# Shaping an antibody around a copper A binding domain

A glutamine in one loop of the target, a cytochrome oxidase subunit II copper A binding domain-containing protein, meets both chains of an antibody Fv. All structures and outcomes here are computational predictions, not measured results.

Target sequence: MTSQPTTTPSQNSTSSEIKEFTMTAKKFDFTPSTITVSEGDSVKLTITSEDVTHGFAIDELGIKEDIEPSKPTVVEFVANKKGSFRFYCSNFCGQGHKEMEGQLIVE

Starting antibody: VH: QVQLQESGPGLVKPSQTLSLTCSFSGFSLDFEKTEVGWIRQPSGKGLEWLAHIYNEDAKAYNPSLKSRLTISKDTSKNQVSLKITSVTAADTAVYFCAREPIGHGGLESWGQGTLVTVSS VL: DIQMTQSTSSLSASVGDRVTITCRASQSIDGVLNWYQQKPGKAVKLLIYWAKTLQSGVPSRFSGSGSGTDYTLTISSLQQEDFATYFCQQGWDAPLTFGQGTKLEIK

Co-folded model of the target and the binder:
Amino acid sequence: MTSQPTTTPSQNSTSSEIKEFTMTAKKFDFTPSTITVSEGDSVKLTITSEDVTHGFAIDELGIKEDIEPSKPTVVEFVANKKGSFRFYCSNFCGQGHKEMEGQLIVE
Amino acid sequence: QVQLQESGPGLVKPSQTLSLTCSFSGFSLDFEKTEVGWIRQPSGKGLEWLAHIYNEDAKAYNPSLKSRLTISKDTSKNQVSLKITSVTAADTAVYFCAREPIGHGGLESWGQGTLVTVSS
Amino acid sequence: DIQMTQSTSSLSASVGDRVTITCRASQSIDGVLNWYQQKPGKAVKLLIYWAKTLQSGVPSRFSGSGSGTDYTLTISSLQQEDFATYFCQQGWDAPLTFGQGTKLEIK
Repeated sequence: MTSQPTTTPSQNSTSSEIKEFTMTAKKFDFTPSTITVSEGDSVKLTITSEDVTHGFAIDELGIKEDIEPSKPTVVEFVANKKGSFRFYCSNFCGQGHKEMEGQLIVE
Repeated sequence: QVQLQESGPGLVKPSQTLSLTCSFSGFSLDFEKTEVGWIRQPSGKGLEWLAHIYNEDAKAYNPSLKSRLTISKDTSKNQVSLKITSVTAADTAVYFCAREPIGHGGLESWGQGTLVTVSS
Repeated sequence: DIQMTQSTSSLSASVGDRVTITCRASQSIDGVLNWYQQKPGKAVKLLIYWAKTLQSGVPSRFSGSGSGTDYTLTISSLQQEDFATYFCQQGWDAPLTFGQGTKLEIK
């Protein structure tokens, strides 16, 4: 009976505090459209598509990912600079794709 | 006002590559945030969308022509180009470029079109 | 691909008439529907975007309506300069697709 080892090894991924968010993408919206973190936070953002392939980009952080409907996409980064940073859909999913945007706020 | 002008070869022989350029000018143009599409119209026929570009990482192609199309955007020259490989007579058409600015849902401004004839 | 159907290819009318042009999508396009005017030798002109929003500089005699799959362009009092070909276009999904056009002619 190995009651302790399975819980202890799984906690290795949480030994440093990571700010975790989930987000959904659909035509033509990200939900939530605002993410607020503190300077120095490690961020793990899991994004799922409800319909078609979308994109997710934050130019200032060099982040660019396709968000396919078949599986969640994980985006990880460190919020090392205070400010407000636009994120947006970088994939053409229809003529409303440019309305798919939001803000990363680093306080 | 934003002005768009298509530039193309006029006449192209079958099997060659058709190259088109859309040049932009105008007051207060934010070209980096402007989406550009290419649309064609064969004589006496309807409009067919070919491709769309926001930036090099945000492009779309008509699936029926995808293997033959390449769209690119040169922000330093305010130009968008389209190439169509292996042309046939079916590619004879008037070719339009059009733009969709940020916060807009339609192709707001169109060029006047350039005729390309594919002749054997 | 989403098929756009304009059931009337040609329509005759007189100056002062109220004119209605219809457009049907093969599936719901959630109001992402644009109307264009084309005249020989002239650049194509956007009239209405997102079903009912009047483009800047377009006369108020033009209006759009509809939802789901069925859309309508109306010209409330036809003027001499309105004789042209009119296209609907869906922007919900790539590839962007157009109706085949309705030519509006002098009676």

Numbering is sequential along each chain. The glutamine is target Q95, flanked by the aromatic F92 and, in a helix, H97 and K98. Each design is compared with the current lead, initially the starting antibody.

## Heavy-chain A60D and light-chain G91A

Heavy-chain A60 rests against target F92, while light-chain G91 shares a backbone hydrogen bond with target Q95. With A60D and G91A, the design ranks worse. No reliable pose emerges, but a carboxylate plausibly suits the nonpolar ring poorly, and an added methyl may crowd Q95.

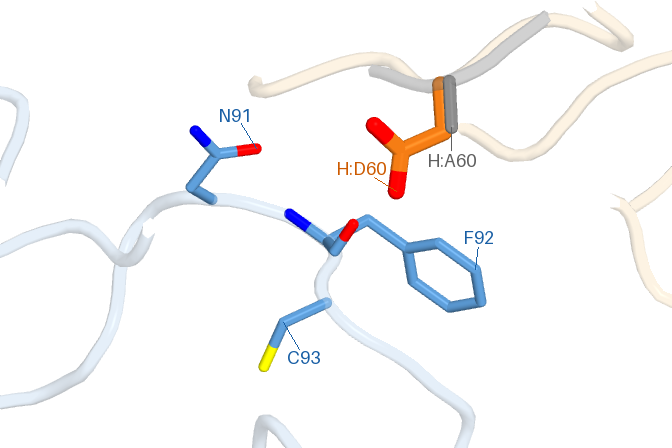
Heavy-chain A60D is overlaid on the earlier pose near target N91, F92 and C93, with the old side chain gray, the new one orange and target residues blue. Each close-up shows one of several predicted models, with close polar atoms joined by dashes; the text goes by what most predictions agree on, which may be fewer bonds.

## Heavy-chain G103H and L107F

Both swaps lie in CDR-H3, where G103 grazes target E99 and L107 grazes target Q95. The calculation favors the pair, and this design becomes the current lead. The histidine brushes target K98, E99 and E101, and the phenylalanine still only skims Q95. Such faint contacts do not explain the gain.

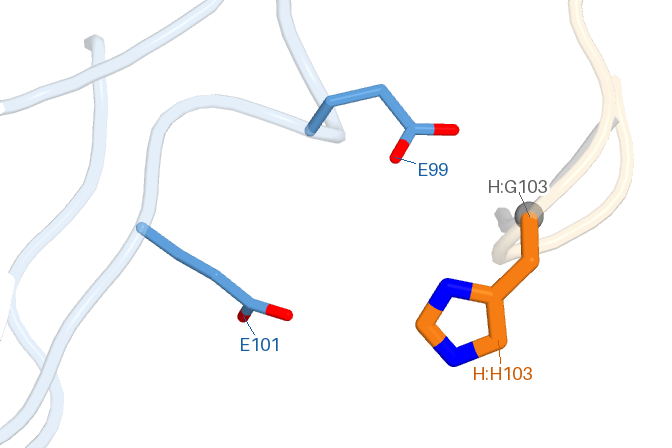
Heavy-chain G103H is shown with target E99 and E101.

## Heavy-chain N55I and light-chain L96Q

Heavy-chain N55 scarcely reaches target Y88, whereas light-chain L96 sits against target F92 and Q95. Swapping in isoleucine and glutamine, respectively, gives a far poorer predicted binder. Its placement is uncertain, but losing a nonpolar surface beside F92 is a likely cost.

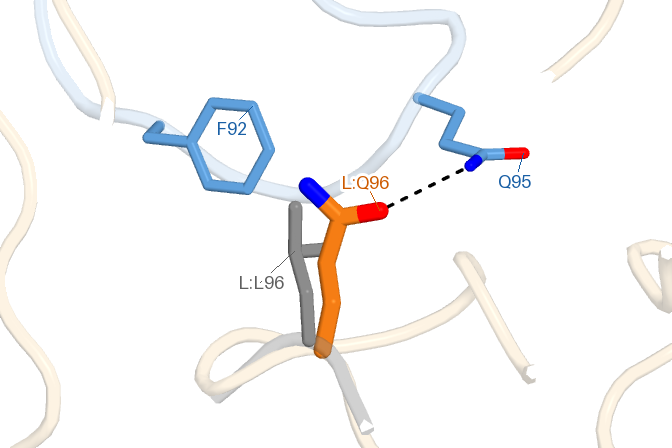
Light-chain L96Q appears beside target F92 and Q95.

## Heavy-chain Y54T and I102R

In the current lead, Y54 of CDR-H2 has no stable target contact, and I102 of CDR-H3 brushes target K98. With Y54T and I102R, the design ranks far better and becomes the current lead, retaining G103H and L107F.

The threonine nestles against target F92 and H97, while the arginine only grazes K98. Heavy-chain E56 gains a salt bridge to target R86 and contact with Y88, although heavy-chain E35 loses its bridge to K98. A smaller residue at 54 may let CDR-H2 settle closer, but neither swap is tested alone.

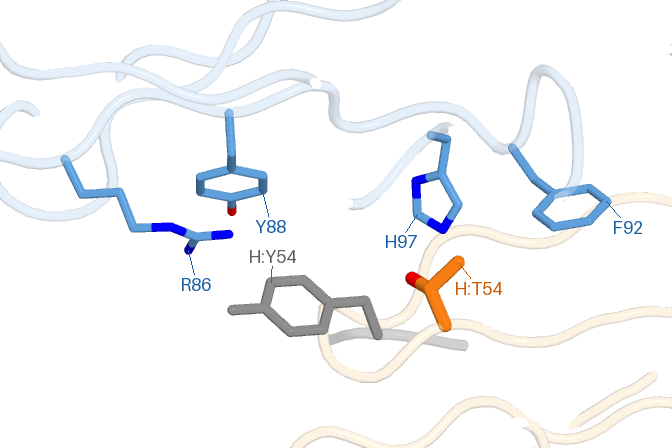
Heavy-chain Y54T is drawn among target R86, Y88, F92 and H97.

## Heavy-chain E35T and G106A

E35 in CDR-H1 lies against target H97 and K98, hydrogen-bonding to the histidine, and heavy-chain G106 skims target Q95. Together, E35T and G106A are predicted to diminish binding sharply. The pose is unresolved; threonine may fall short of H97, and alanine may need room that glycine does not.

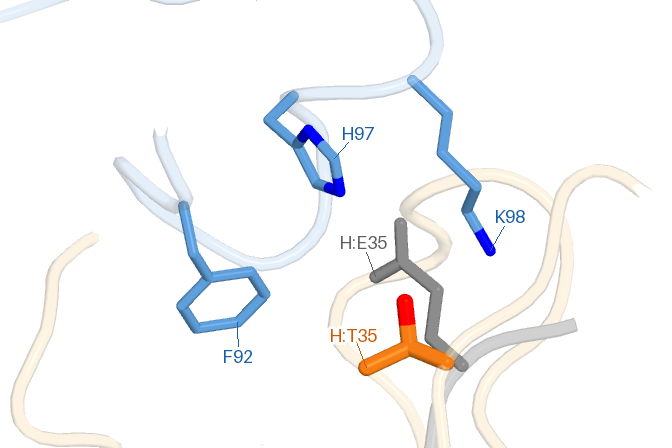
Heavy-chain E35T is laid onto the earlier pose by target F92, H97 and K98.

## Heavy-chain E56D and E100P

Heavy-chain E56 pairs with target R86 and contacts Y88. Heavy-chain E100 hydrogen-bonds to target Q95 and forms a salt bridge with K98. The design carrying E56D and E100P ranks worse.

Aspartate keeps both partners but lies near the like charge of target D59. Proline merely brushes K98, while heavy-chain E35 loses target H97 and heavy-chain T54 loses target F92. Removing the carboxylate at 100 probably unsettles its neighbors.

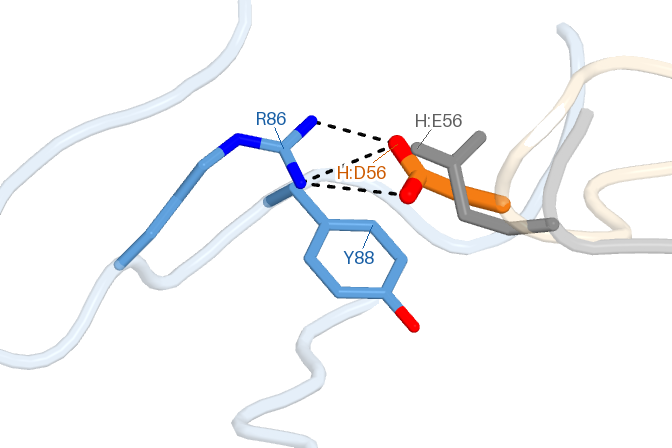
Heavy-chain E56D is shown with target R86 and Y88.

## Heavy-chain E56D and G106Q

E56D again shortens the partner of target R86, now alongside G106Q at the glycine bordering target Q95. The calculation strongly disfavors this design and yields no dependable pose. Since aspartate can still reach R86 in the preceding design, crowding by the new glutamine is a reasonable suspicion.

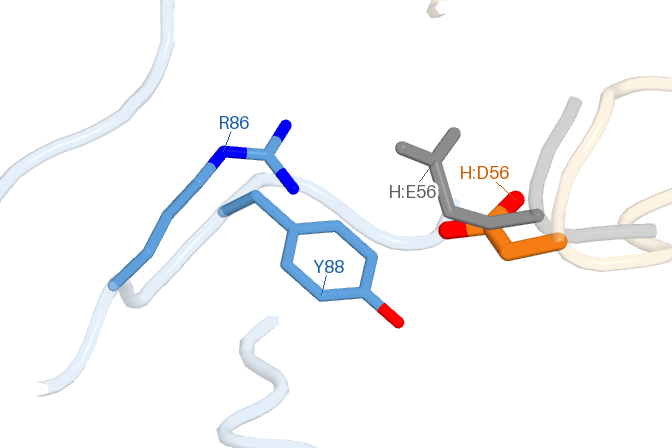
Heavy-chain E56D is superimposed on the earlier pose beside target R86 and Y88.

## Light-chain W50Y and W92Y

Two light-chain tryptophans become tyrosines: W50 covers target G96, and W92 lies against target K27 and F28. The ranking is essentially unchanged, so the current lead stays. Y92 preserves the packing and a backbone hydrogen bond to K27, suggesting that a smaller ring suffices. Y50 makes only glancing contacts, and heavy-chain W49 gains contact with target F92.

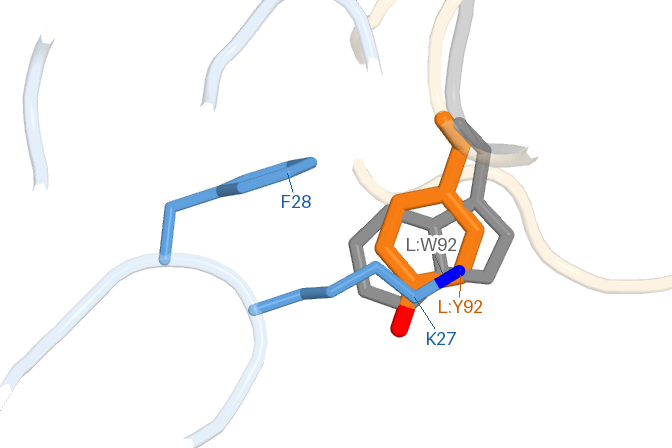
Light-chain W92Y appears with target K27 and F28.

## Heavy-chain T54F and E56N

These swaps replace the threonine against target F92 and H97 and the glutamate paired with target R86. The result is a much poorer predicted binder. Phenylalanine still touches both rings, but neutral asparagine loses the salt bridge and only skims target K64, Y88 and S90. Lost charge, renewed bulk at 54, or both may be responsible.

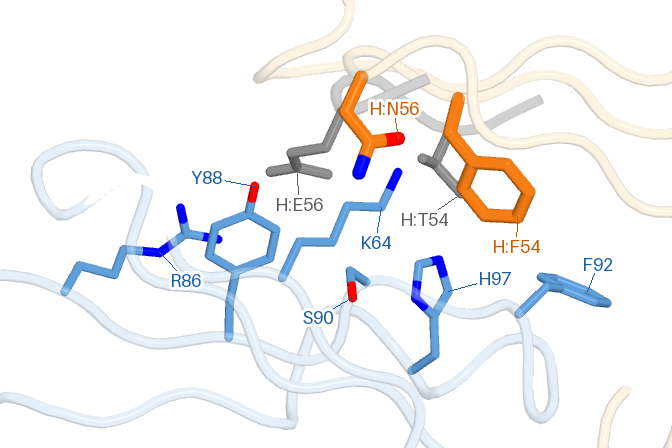
Heavy-chain T54F and E56N are drawn with target K64, R86, Y88, S90, F92 and H97.

## Heavy-chain E35H and light-chain G91T

E35H replaces the hydrogen-bond partner of target H97, and G91T adds a branched side chain where the light-chain backbone meets target Q95. This design ranks far worse. With no trustworthy pose, disruption of these close polar contacts remains an inference.

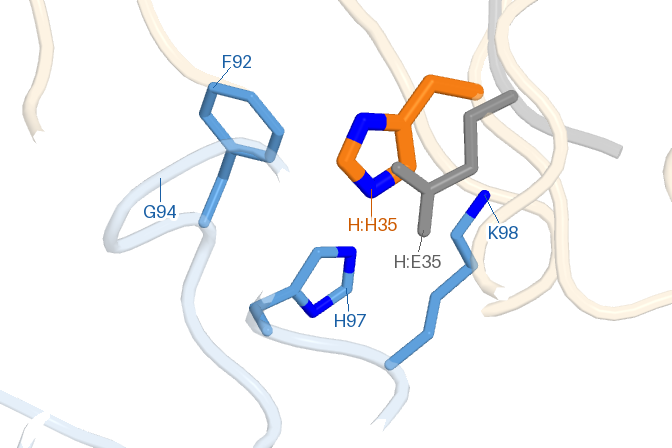
Heavy-chain E35H is overlaid on the earlier pose near target F92, G94, H97 and K98.

## Heavy-chain E100P and G106S

Heavy-chain E100 links target Q95 and K98, while heavy-chain G106 lightly touches Q95. Combining E100P with G106S is predicted to diminish binding greatly. Proline only grazes K98 and serine only grazes Q95. Although heavy-chain A58 gains target N91, heavy-chain E35 and T54 again lose target H97 and F92, respectively. The repeated losses suggest an effect of the shared proline.

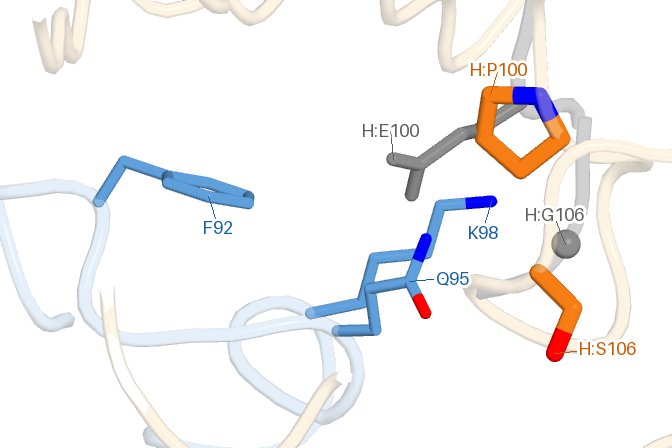
Heavy-chain E100P and G106S are shown with target F92, Q95 and K98.

## Heavy-chain H52F and F107N

Heavy-chain H52 presses against target F92, and heavy-chain F107 skims target Q95. The swaps H52F and F107N are strongly disfavored by the calculation. The new ring keeps F92, but asparagine has no lasting contact. Despite added contacts to target K98 and E99, heavy-chain T54 loses F92 and H97, and heavy-chain E35 no longer packs against H97. The loops may have shifted unfavorably.

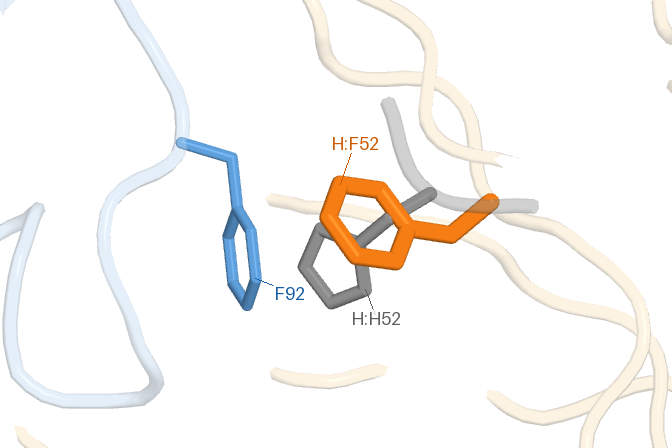
Heavy-chain H52F appears beside target F92.

## Heavy-chain E100D and light-chain L96D

E100D shortens the side chain spanning target Q95 and K98, while L96D replaces the leucine against target F92 and Q95. A far poorer predicted binder results, with no well-defined pose. Burying charge beside F92 is probably costly, and the shorter acid at 100 may miss its partners.

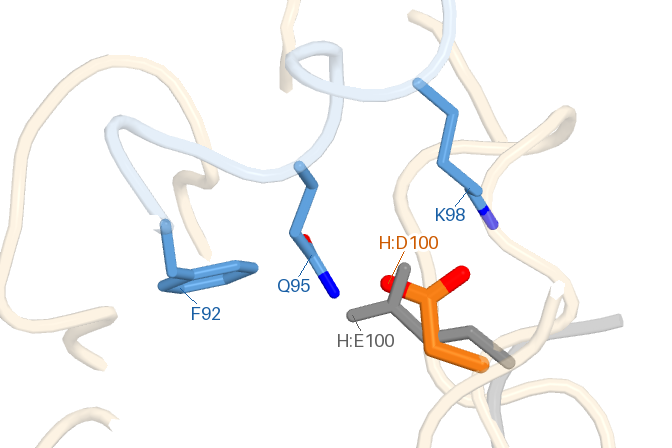
Heavy-chain E100D is laid onto the earlier pose by target F92, Q95 and K98.

## Heavy-chain E35N and R102D

E35N neutralizes the residue against target H97 and K98, and R102D reverses a charge at the fringe of K98. The design ranks worse. Both new side chains merely brush K98, and heavy-chain E100 loses its hydrogen bond to target Q95. An extra acid near the lysine apparently cannot make up for the lost H97 and Q95 bonds.

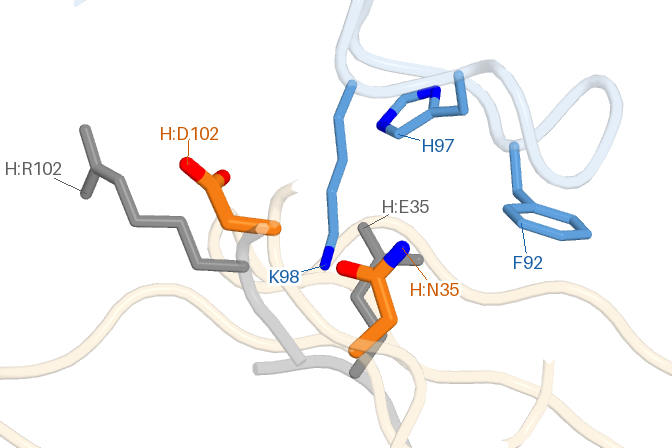
Heavy-chain E35N and R102D are drawn with target F92, H97 and K98.

## Heavy-chain H52W and P101W

Tryptophans replace H52, which contacts target F92, and P101, whose backbone hydrogen-bonds to target K98. Predicted binding diminishes steeply. Heavy-chain W52 reaches both F92 and H97 of the target, but heavy-chain T54 loses both, and the backbone bond at 101 disappears. The larger ring at 52 may displace the threonine.

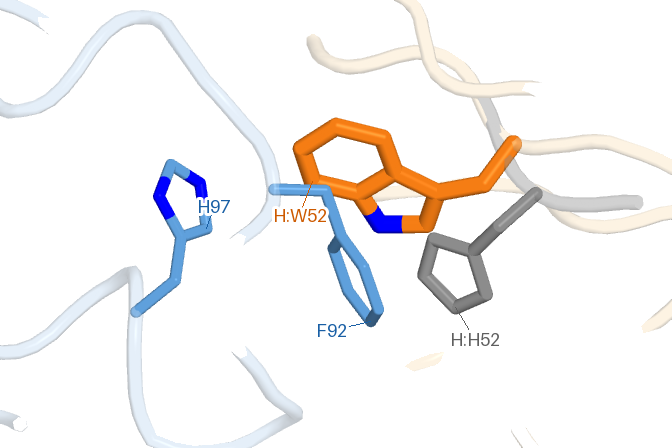
Heavy-chain H52W is shown with target F92 and H97.

## Heavy-chain K33W and light-chain G91L

K33W removes a positive charge near target R86, and G91L enlarges the glycine bonded to target Q95. The pair ranks far worse and cannot be placed reliably. Crowding at Q95 may outweigh any relief of repulsion, consistent with the designs carrying alanine or threonine at light-chain 91.

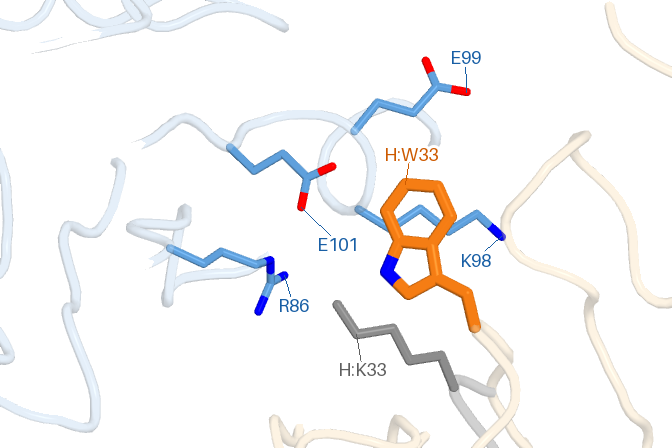
Heavy-chain K33W appears among target R86, K98, E99 and E101.

## Heavy-chain E35Y and E100H

Rings replace the two glutamates that between them engage target Q95, H97 and K98. The calculation heavily disfavors this design. Its geometry is uncertain, but it probably leaves K98 without a nearby countercharge while adding bulk.

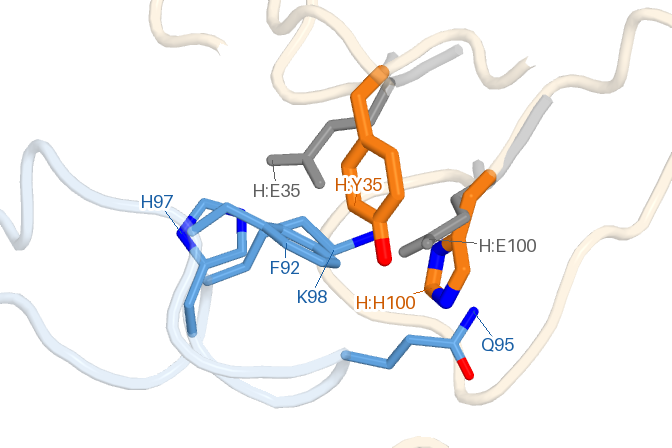
Heavy-chain E35Y and E100H are overlaid on the earlier pose with target F92, Q95, H97 and K98.

## Light-chain Q89N and L96Q

In CDR-L3, Q89 hydrogen-bonds to target Q95, and L96 lies against target F92 and Q95. With Q89N and L96Q, the antibody is a much poorer predicted binder, lacking a credible pose. The shorter amide may miss Q95, while L96Q again puts a polar group beside F92.

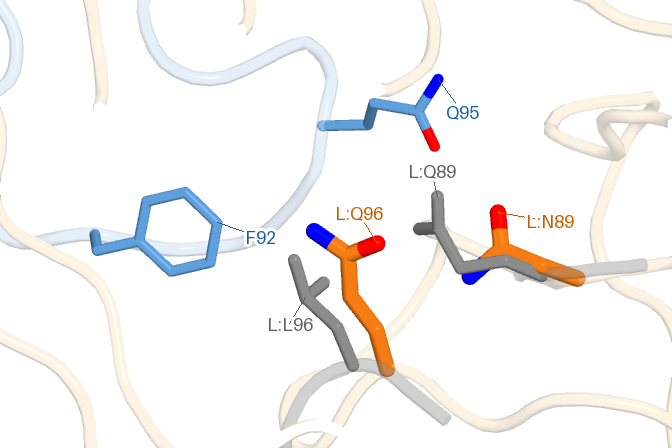
Light-chain Q89N and L96Q are drawn with target F92 and Q95.

## Heavy-chain Y54T, I102R, G103H and L107F together

The best design overall carries these four swaps. It ranks far better than the start, and its interface is predicted with moderate confidence.

Final antibody: VH: QVQLQESGPGLVKPSQTLSLTCSFSGFSLDFEKTEVGWIRQPSGKGLEWLAHITNEDAKAYNPSLKSRLTISKDTSKNQVSLKITSVTAADTAVYFCAREPRHHGGFESWGQGTLVTVSS VL: DIQMTQSTSSLSASVGDRVTITCRASQSIDGVLNWYQQKPGKAVKLLIYWAKTLQSGVPSRFSGSGSGTDYTLTISSLQQEDFATYFCQQGWDAPLTFGQGTKLEIK

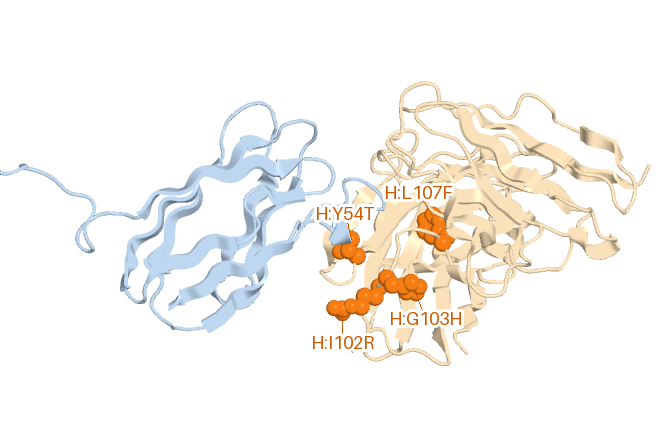
The final complex shows the target in pale blue, the antibody in pale orange and the side chains that differ from the start as orange spheres.

## What this target wants

Because the swaps come in pairs, preferences at single positions are inferences. Around target F92, the predictions favor a compact, uncharged lining: heavy-chain H52, T54 and A60, with light-chain A94 and L96. For target Q95, they favor hydrogen bonds from the light-chain amides N34 and Q89, the backbone of light-chain G91, and heavy-chain E100.

They also favor glutamates at heavy-chain 35, 56 and 100, facing target H97, R86 and K98, respectively. Near target K27 and F28, light-chain 92 appears to accept tryptophan or tyrosine, beside the salt bridge from light-chain D93 to K27.

The predictions argue against removing those glutamates, placing larger rings at heavy-chain 52 or 54, charging heavy-chain 60, making light-chain 96 polar, or adding side chains to light-chain G91 and heavy-chain G106.